A tyrosine ringed by binder side chains is the most distinctive residue of this site on guanylate kinase from the Terrabacteria group. The binder is a helical minibinder of 74 residues. All structures and effects on binding described here are computed predictions, not laboratory measurements.

Target sequence: MNKEGILIVICGPSGVGKGTICKEFLGENRDIKLSVSATTRMPRTGEVDGISYHFLGTGQFEEMVKNGEFIEYARVYDNYYGTPKAEVLKSLKNGEDVLLEIDIQGAMQVKCSYPEAVFVFILPPSLRELRDRIVKRGSETEESLKLRFGSAYEEICKIENFDYFVVNDDVEKAVMQLDCIMMAEKNRVLRNKENILRKFREEI

Starting binder: MTLDEFMAAAAHLTPAQRDHAREFFLYLKKHGGPPTDEEKAQALRAFFRYALDDDDPDAMGRFARMIERLPDFR

The two are predicted to dock like this:
């Protein structure tokens, strides 16, 4: 039996730099696969079915929901978005690591349906630093700031559902911490017991 | 408020971000009433996940300000 890949789930509040970290992490780890999401919205100019998204009809999407075919999904206005479970599981069974860059609601769904995933939360160095990244000079109203900043803190309050945190103070250091997490996870006895025992048994 | 008036504040958003804002406006207009705080929070989360590149942190603030100006669509 080949060693399965690891599903890594990365979350973080708006403005923390999660996308930049994920982009750099994938650039240094070319073997890690991105999941192609599904959506019921129409393709935008330049989007390609099967690459940007799997563009599905609403009826087809809802049938897949009923059949448990999404590892996570959400309704956004009049459209759905979701991560097809079959593609993720196929990659993992082939020994490929898969990255999900998703929001906290999606991560909680993954936690319920695939608790074996490695859950990583990206934190800012401080709430003041996060505020500085969000707030523009003279452009942010008190109501707008409260709405965005309160949402970020509420997401951070869910940190107990995650396996690791990484503070984004320096993108290069944050990426190195993700590499360390992946290396450590790949070497967990729990993930390797059958293969280890088989290998040494064959030497006896 | 018309769609054109709402979208006038979107000049600096990318095409994907503008499309997201347009979809939200049309959704609210179709379903009526002023947006609740939860609907605003959901819109910000959806914008962050599906329309925002982390390399454009100002876009989130612009969208938040557009949301704050939305009328009752009753």

Initially, binder helix 2 covers that tyrosine, target Y77, helix 3 meets target V76, Y81 and D103, and helix 4 lies along target S139 to R148. Swaps always name binder residues. Each mutant is made from and compared with the working design, the best so far, which stays unchanged unless swaps are carried forward.

## Mutant 1

E23→I removes a salt bridge to target R44, and Y27→S removes a ring lying against target Y77 and D78. With both in place, the binder is predicted to fall far short of the starting design. No reliable pose emerges; thinner coverage of Y77, which E23 also touches, may contribute.

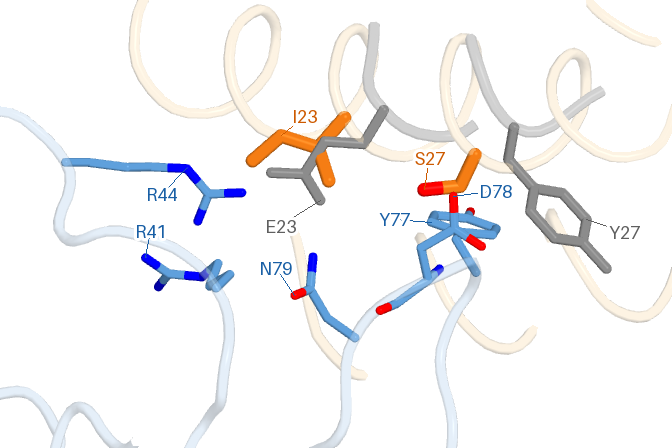
E23→I and Y27→S overlaid on the earlier pose, with old side chains gray, new ones orange and target residues, including R44, Y77 and D78, blue. These views use one predicted model apiece and draw its polar contacts as dashes; the discussion ignores those that don't recur across predictions.

## Mutant 2

E23→V replaces the same acid, while R49→Y replaces an arginine bridging target E72 and D103 and touching I102. Under these swaps, predicted affinity drops sharply. The binder cannot be placed confidently. Tyrosine plausibly suits the acidic patch poorly, though neither swap is isolated.

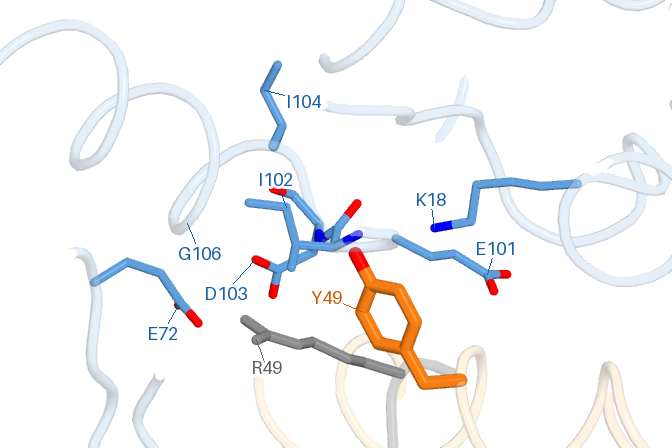
R49→Y overlaid on the earlier pose, near target E72, I102 and D103.

## Mutant 3

E23→S shortens the partner of target R44, and L44→F enlarges a leucine resting on target L147. In a word, the prediction is worse. The pose is uncertain, so contacts offer no explanation.

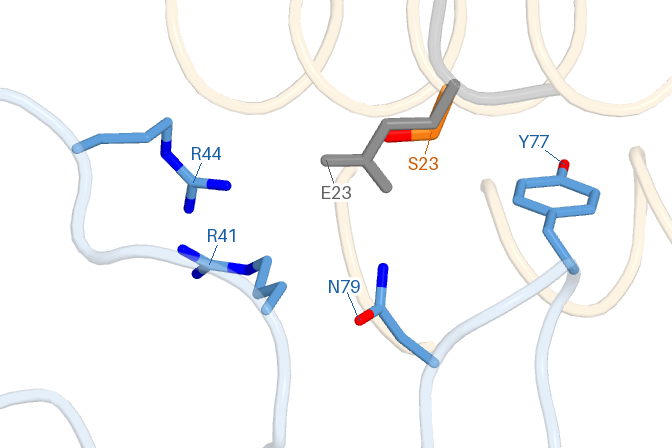
E23→S near target R44 and Y77.

## Mutant 4

F48→Y adds a hydroxyl to a ring against target P13, S14 and K18; R62→I changes a residue without steady target contact. Introducing them increases predicted affinity, and both are carried forward. Y48 keeps the same partners, I62 has none, and binder D55 now meets target G17. A small settling against this loop may explain the gain.

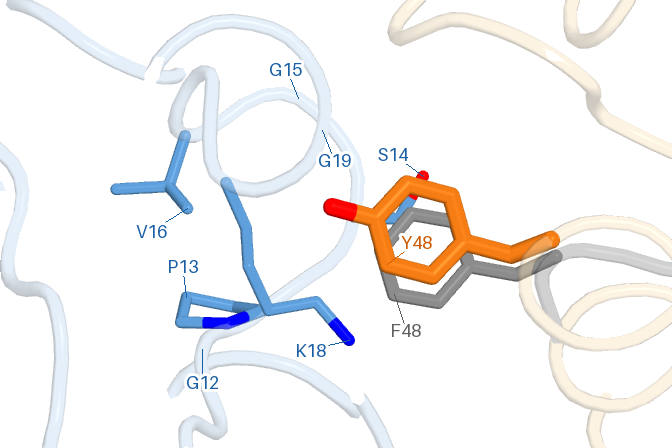
F48→Y beside target P13, S14 and K18.

## Mutant 5

Y50→T removes a ring from target V76 and Y81, and R65→M replaces an arginine grazing target S139. The mutant shows a large predicted affinity loss. M65 meets target S139 and E140, but T50 retains only Y81, and binder R49 leaves target I102. The ring may help seat its neighbor.

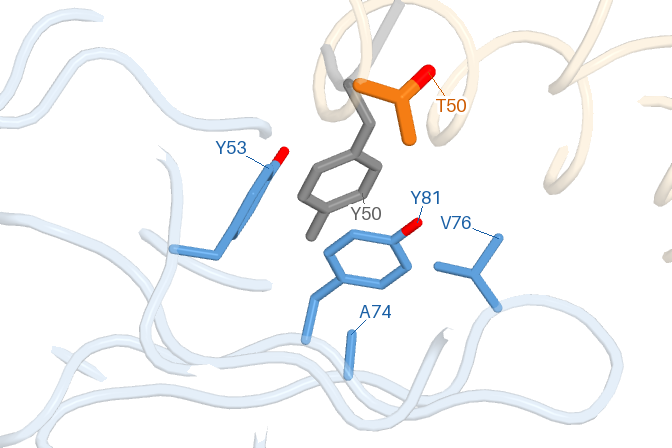
Y50→T near target V76 and Y81.

## Mutant 6

Y50→P replaces the same ring, and D58→P replaces an acid just reaching target R137. The binder bearing both is expected to stick far less well than the working design. Its placement is unresolved. Proline lacks a backbone hydrogen-bond donor and could distort either helix.

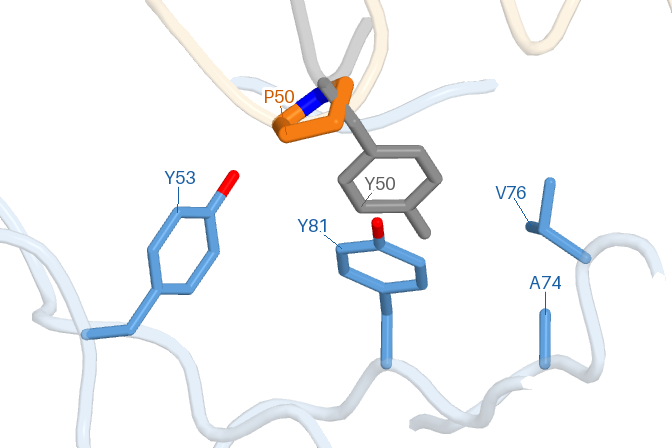
Y50→P near target V76 and Y81.

## Mutant 7

Y27→L alters the contact with target Y77 and D78, and R65→Q the faint one with target S139. With these in place, the modelled binder badly underperforms the working design. L27 touches only Y77, while Q65 brushes target S139 and T141. Binder E23 and H31 lose their bonds to target R44 and D78, respectively, suggesting that helix 2 shifts.

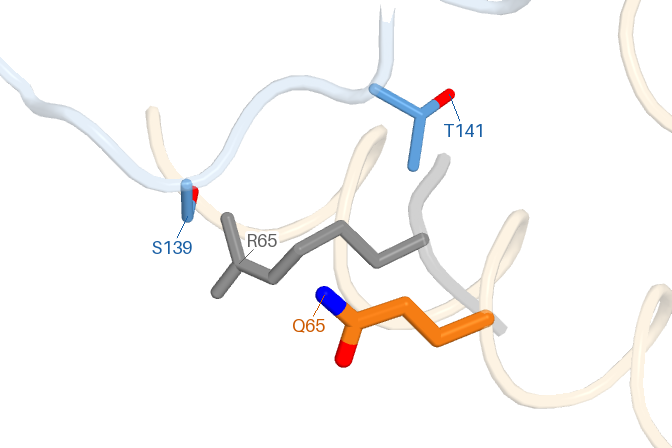
R65→Q near target S139 and T141.

## Mutant 8

R65→E reverses the charge beside target S139, and E68→I replaces an acid that hydrogen-bonds to target T141 and touches S144. Under this pair, computed affinity goes up, and both join the working design. E65 hydrogen-bonds to T141 and S144, I68 rests on target E143 and S144, and binder L44 gains target R148. These contacts apparently outweigh repulsion between E65 and target E140.

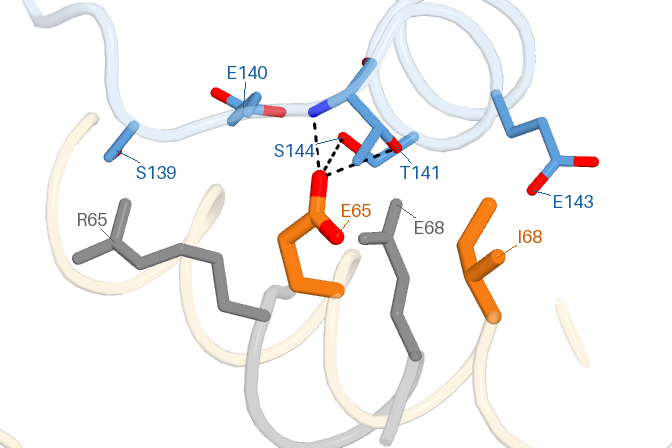
R65→E and E68→I along target E140, T141, E143 and S144.

## Mutant 9

E23→A removes the bridge to target R44, and M60→G removes a side chain skimming target S14 and R148. The predicted effect is, in a word, neutral, and neither is kept. A23 still touches target Y77, and G60 grazes R148. Binder I67 gains target L147 while Y48 loses target P13 and K18. The E23 bridge seems dispensable here, although compensation is possible.

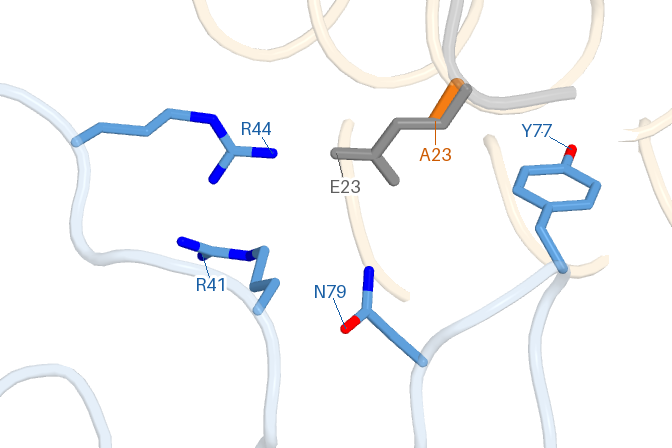
E23→A near target R44 and Y77.

## Mutant 10

R45→M replaces a residue lightly touching target Q105, S151 and E155, and I67→E one grazing target L147. Introducing them greatly decreases predicted affinity. No dependable pose results. Placing charge beside leucine, or removing a positive charge near E155, could be costly.

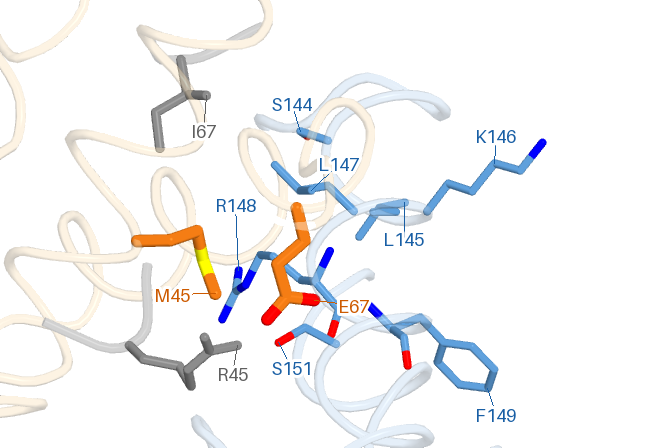
R45→M and I67→E overlaid on the earlier pose, near target L147, R148 and S151.

## Mutant 11

H31→K changes a marginal contact with target D78, and Y50→I replaces the ring on target V76 and Y81. The result is a large loss of computed affinity. K31 has no steady partner, and I50 keeps only Y81. Binder E23 loses its salt bridge and R49 its packing against target I102 and D103, again suggesting that Y50 supports neighboring contacts.

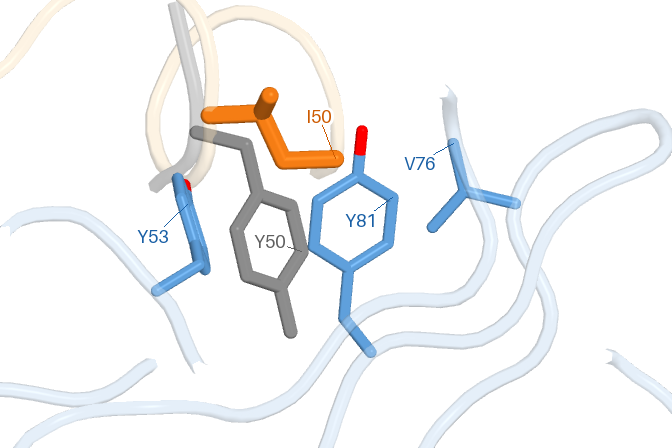
Y50→I near target Y53, V76 and Y81.

## Mutant 12

F24→I removes a ring touching target Y77, while R74→V changes the last residue, which lacks steady target contact. This binder is predicted to stick far more weakly than the working design. Its pose is uncertain, but lost aromatic packing is the likelier cause.

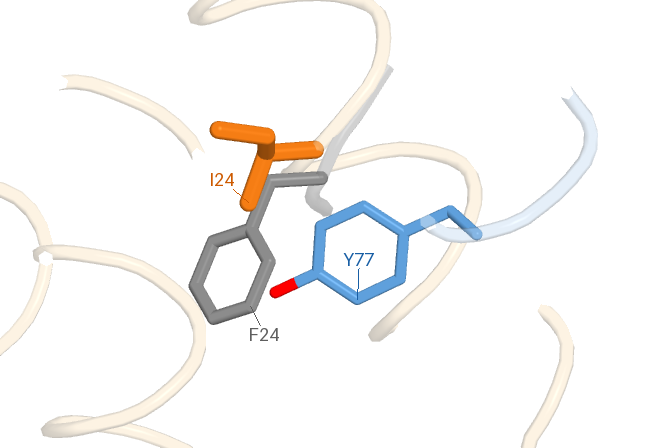
F24→I beside target Y77.

## Mutant 13

L44→F enlarges the residue on target L147 and R148, and R49→G deletes the bridges to target E72 and D103. With both in place, predicted binding falls far below that of the working design. No pose is trustworthy. Glycine offers no charge and may also loosen helix 3, though phenylalanine could share the blame.

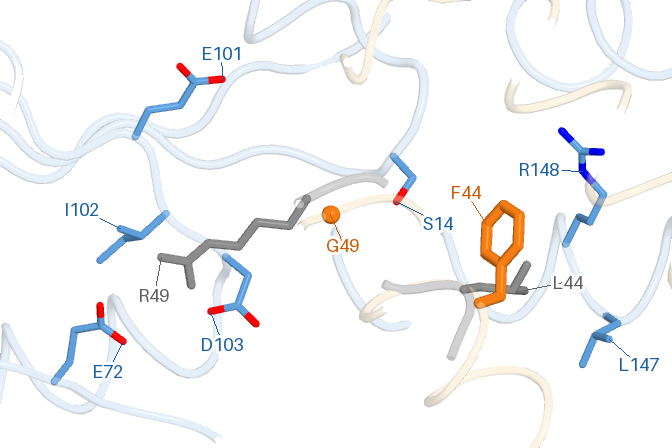
R49→G and L44→F with target E72, D103, L147 and R148.

## Mutant 14

A16→N replaces a methyl group against target R44, and P57→D a proline skimming target R137 and R148. Under these swaps, predicted affinity rises, and both are carried forward. N16 hydrogen-bonds to R44, and D57 forms a salt bridge with R148. Binder R45 gains a hydrogen bond to target Q105, while E23 leaves target Y77. Giving the target arginines polar partners probably helps.

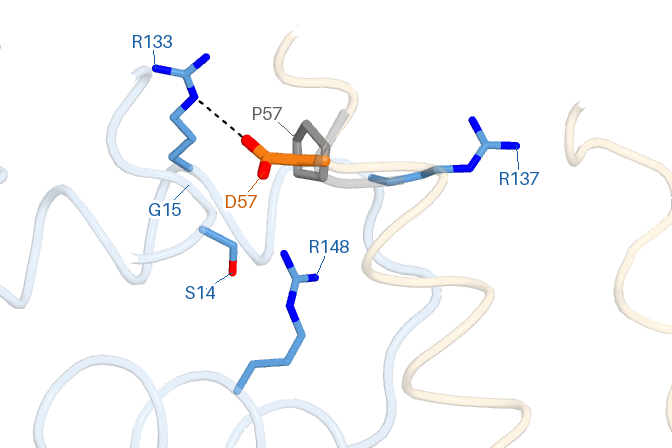
P57→D near target R137 and R148.

## Mutant 15

L44→Y replaces the leucine on target L147 and R148, and Y50→M the ring on target V76 and Y81. The prediction, in short, is much worse. M50 keeps both partners, and Y44 adds target S14, S151 and a hydrogen bond to R148. However, binder K40, R49 and D55 lose contacts with target L147, I102 and G19, respectively, so local gains may unseat the wider interface.

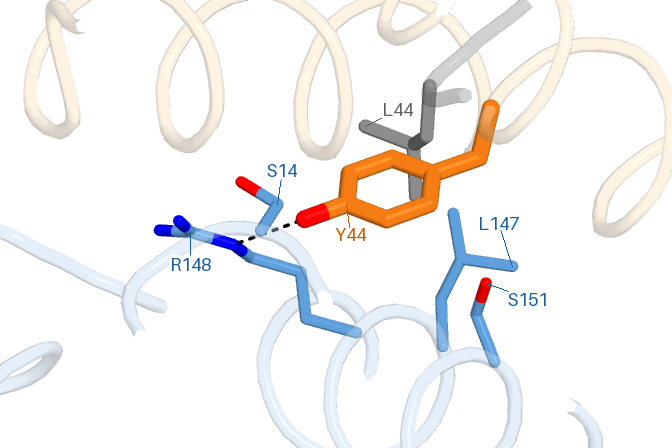
L44→Y among target S14, L147, R148 and S151.

## Mutant 16

Y48→E removes the ring on target P13, S14 and K18, and G61→S adds a hydroxyl where glycine grazes target E140 and R148. Introducing them leaves predicted affinity about unchanged, and neither is kept. E48 hydrogen-bonds to target S14 and the G15 backbone, and S61 to E140 and R148. These bonds may offset the lost packing.

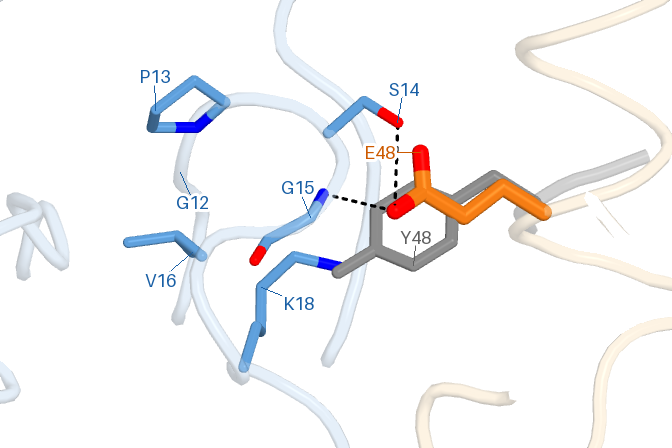
Y48→E beside target S14, G15 and K18.

## Mutant 17

Y27→N shrinks a side chain on target Y77, and L44→R charges one on target L147 and R148. The mutant shows a steep predicted affinity loss. N27 still touches Y77, but the new arginine finds no steady partner, and binder K40, Y48 and M60 shed contacts. Repulsion from R148 and reduced coverage of Y77 are both plausible.

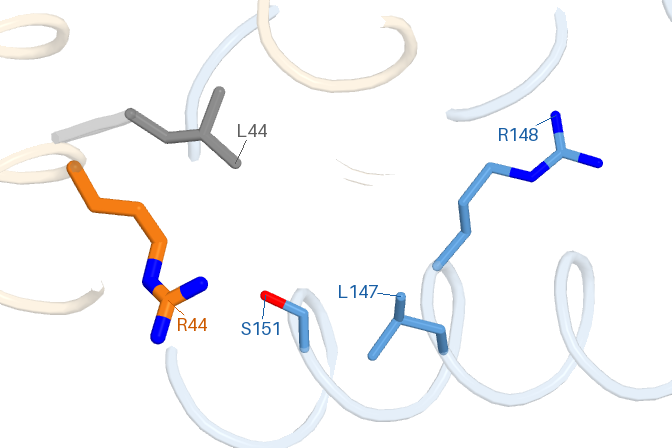
L44→R near target L147 and R148.

## Mutant 18

F24→V trims a contact with target Y77, and L44→M replaces the leucine on target L147 and R148. The binder bearing them is expected to stick less well than the working design. V24 retains Y77, but binder H20 loses it, and M44 keeps only L147. These losses seem to outweigh a new bridge from binder D57 to target R137.

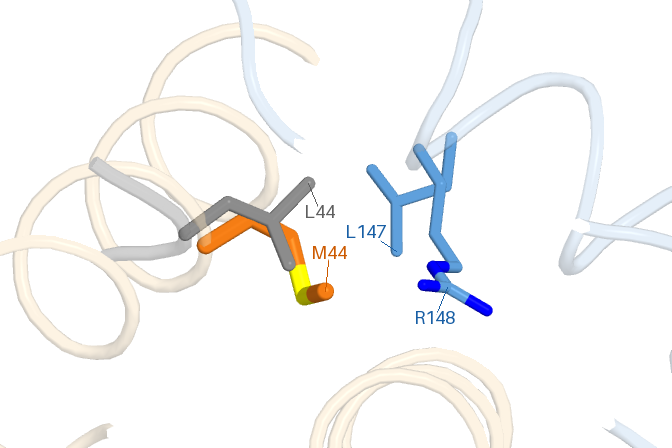
L44→M beside target L147 and R148.

## The final design

The overall best is mutant 14, which carries A16→N, F48→Y, P57→D, R62→I, R65→E and E68→I. It is predicted to bind far better than the start, with a confidently modelled interface.

Final binder: MTLDEFMAAAAHLTPNQRDHAREFFLYLKKHGGPPTDEEKAQALRAFYRYALDDDDDDAMGIFAEMIIRLPDFR

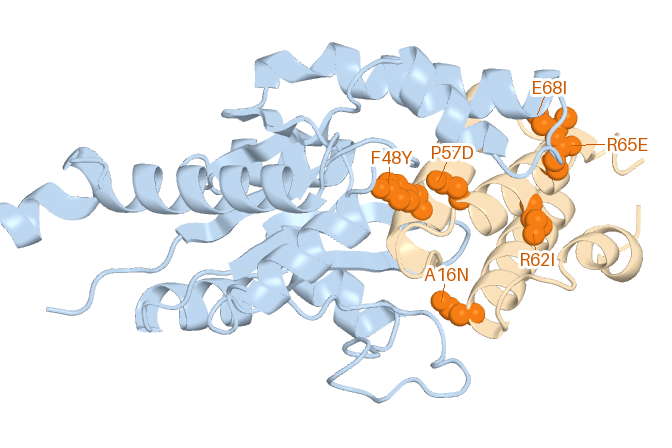
The final complex, with the target pale blue, the binder pale orange and side chains that differ from the start as orange spheres.

## What the predictions favor

Because swaps come in pairs, preferences at single positions are inferences. The predictions favor aromatic F24 and Y27, alongside H20, around target Y77. On helix 3 they favor leucine at 44 against target L147 and R148, arginine at 49 between target E72 and D103, and tyrosine at 50 on target V76 and Y81.

Around this core, they favor polar or acidic partners for target arginines: binder N16 and D19 for R44, D57 for R148, and D58 for R137. Hydrogen-bonding E65 paired with nonpolar I68 suits the target stretch from T141 to L147. Binder positions 23 and 48 look more permissive, accepting alanine and glutamate, respectively, in the pairs tested.

The predictions disfavor smaller or nonaromatic residues at binder positions 24, 27 and 50, loss of the charge at 49, and aromatic, charged or more flexible replacements at 44, even when these add local contacts.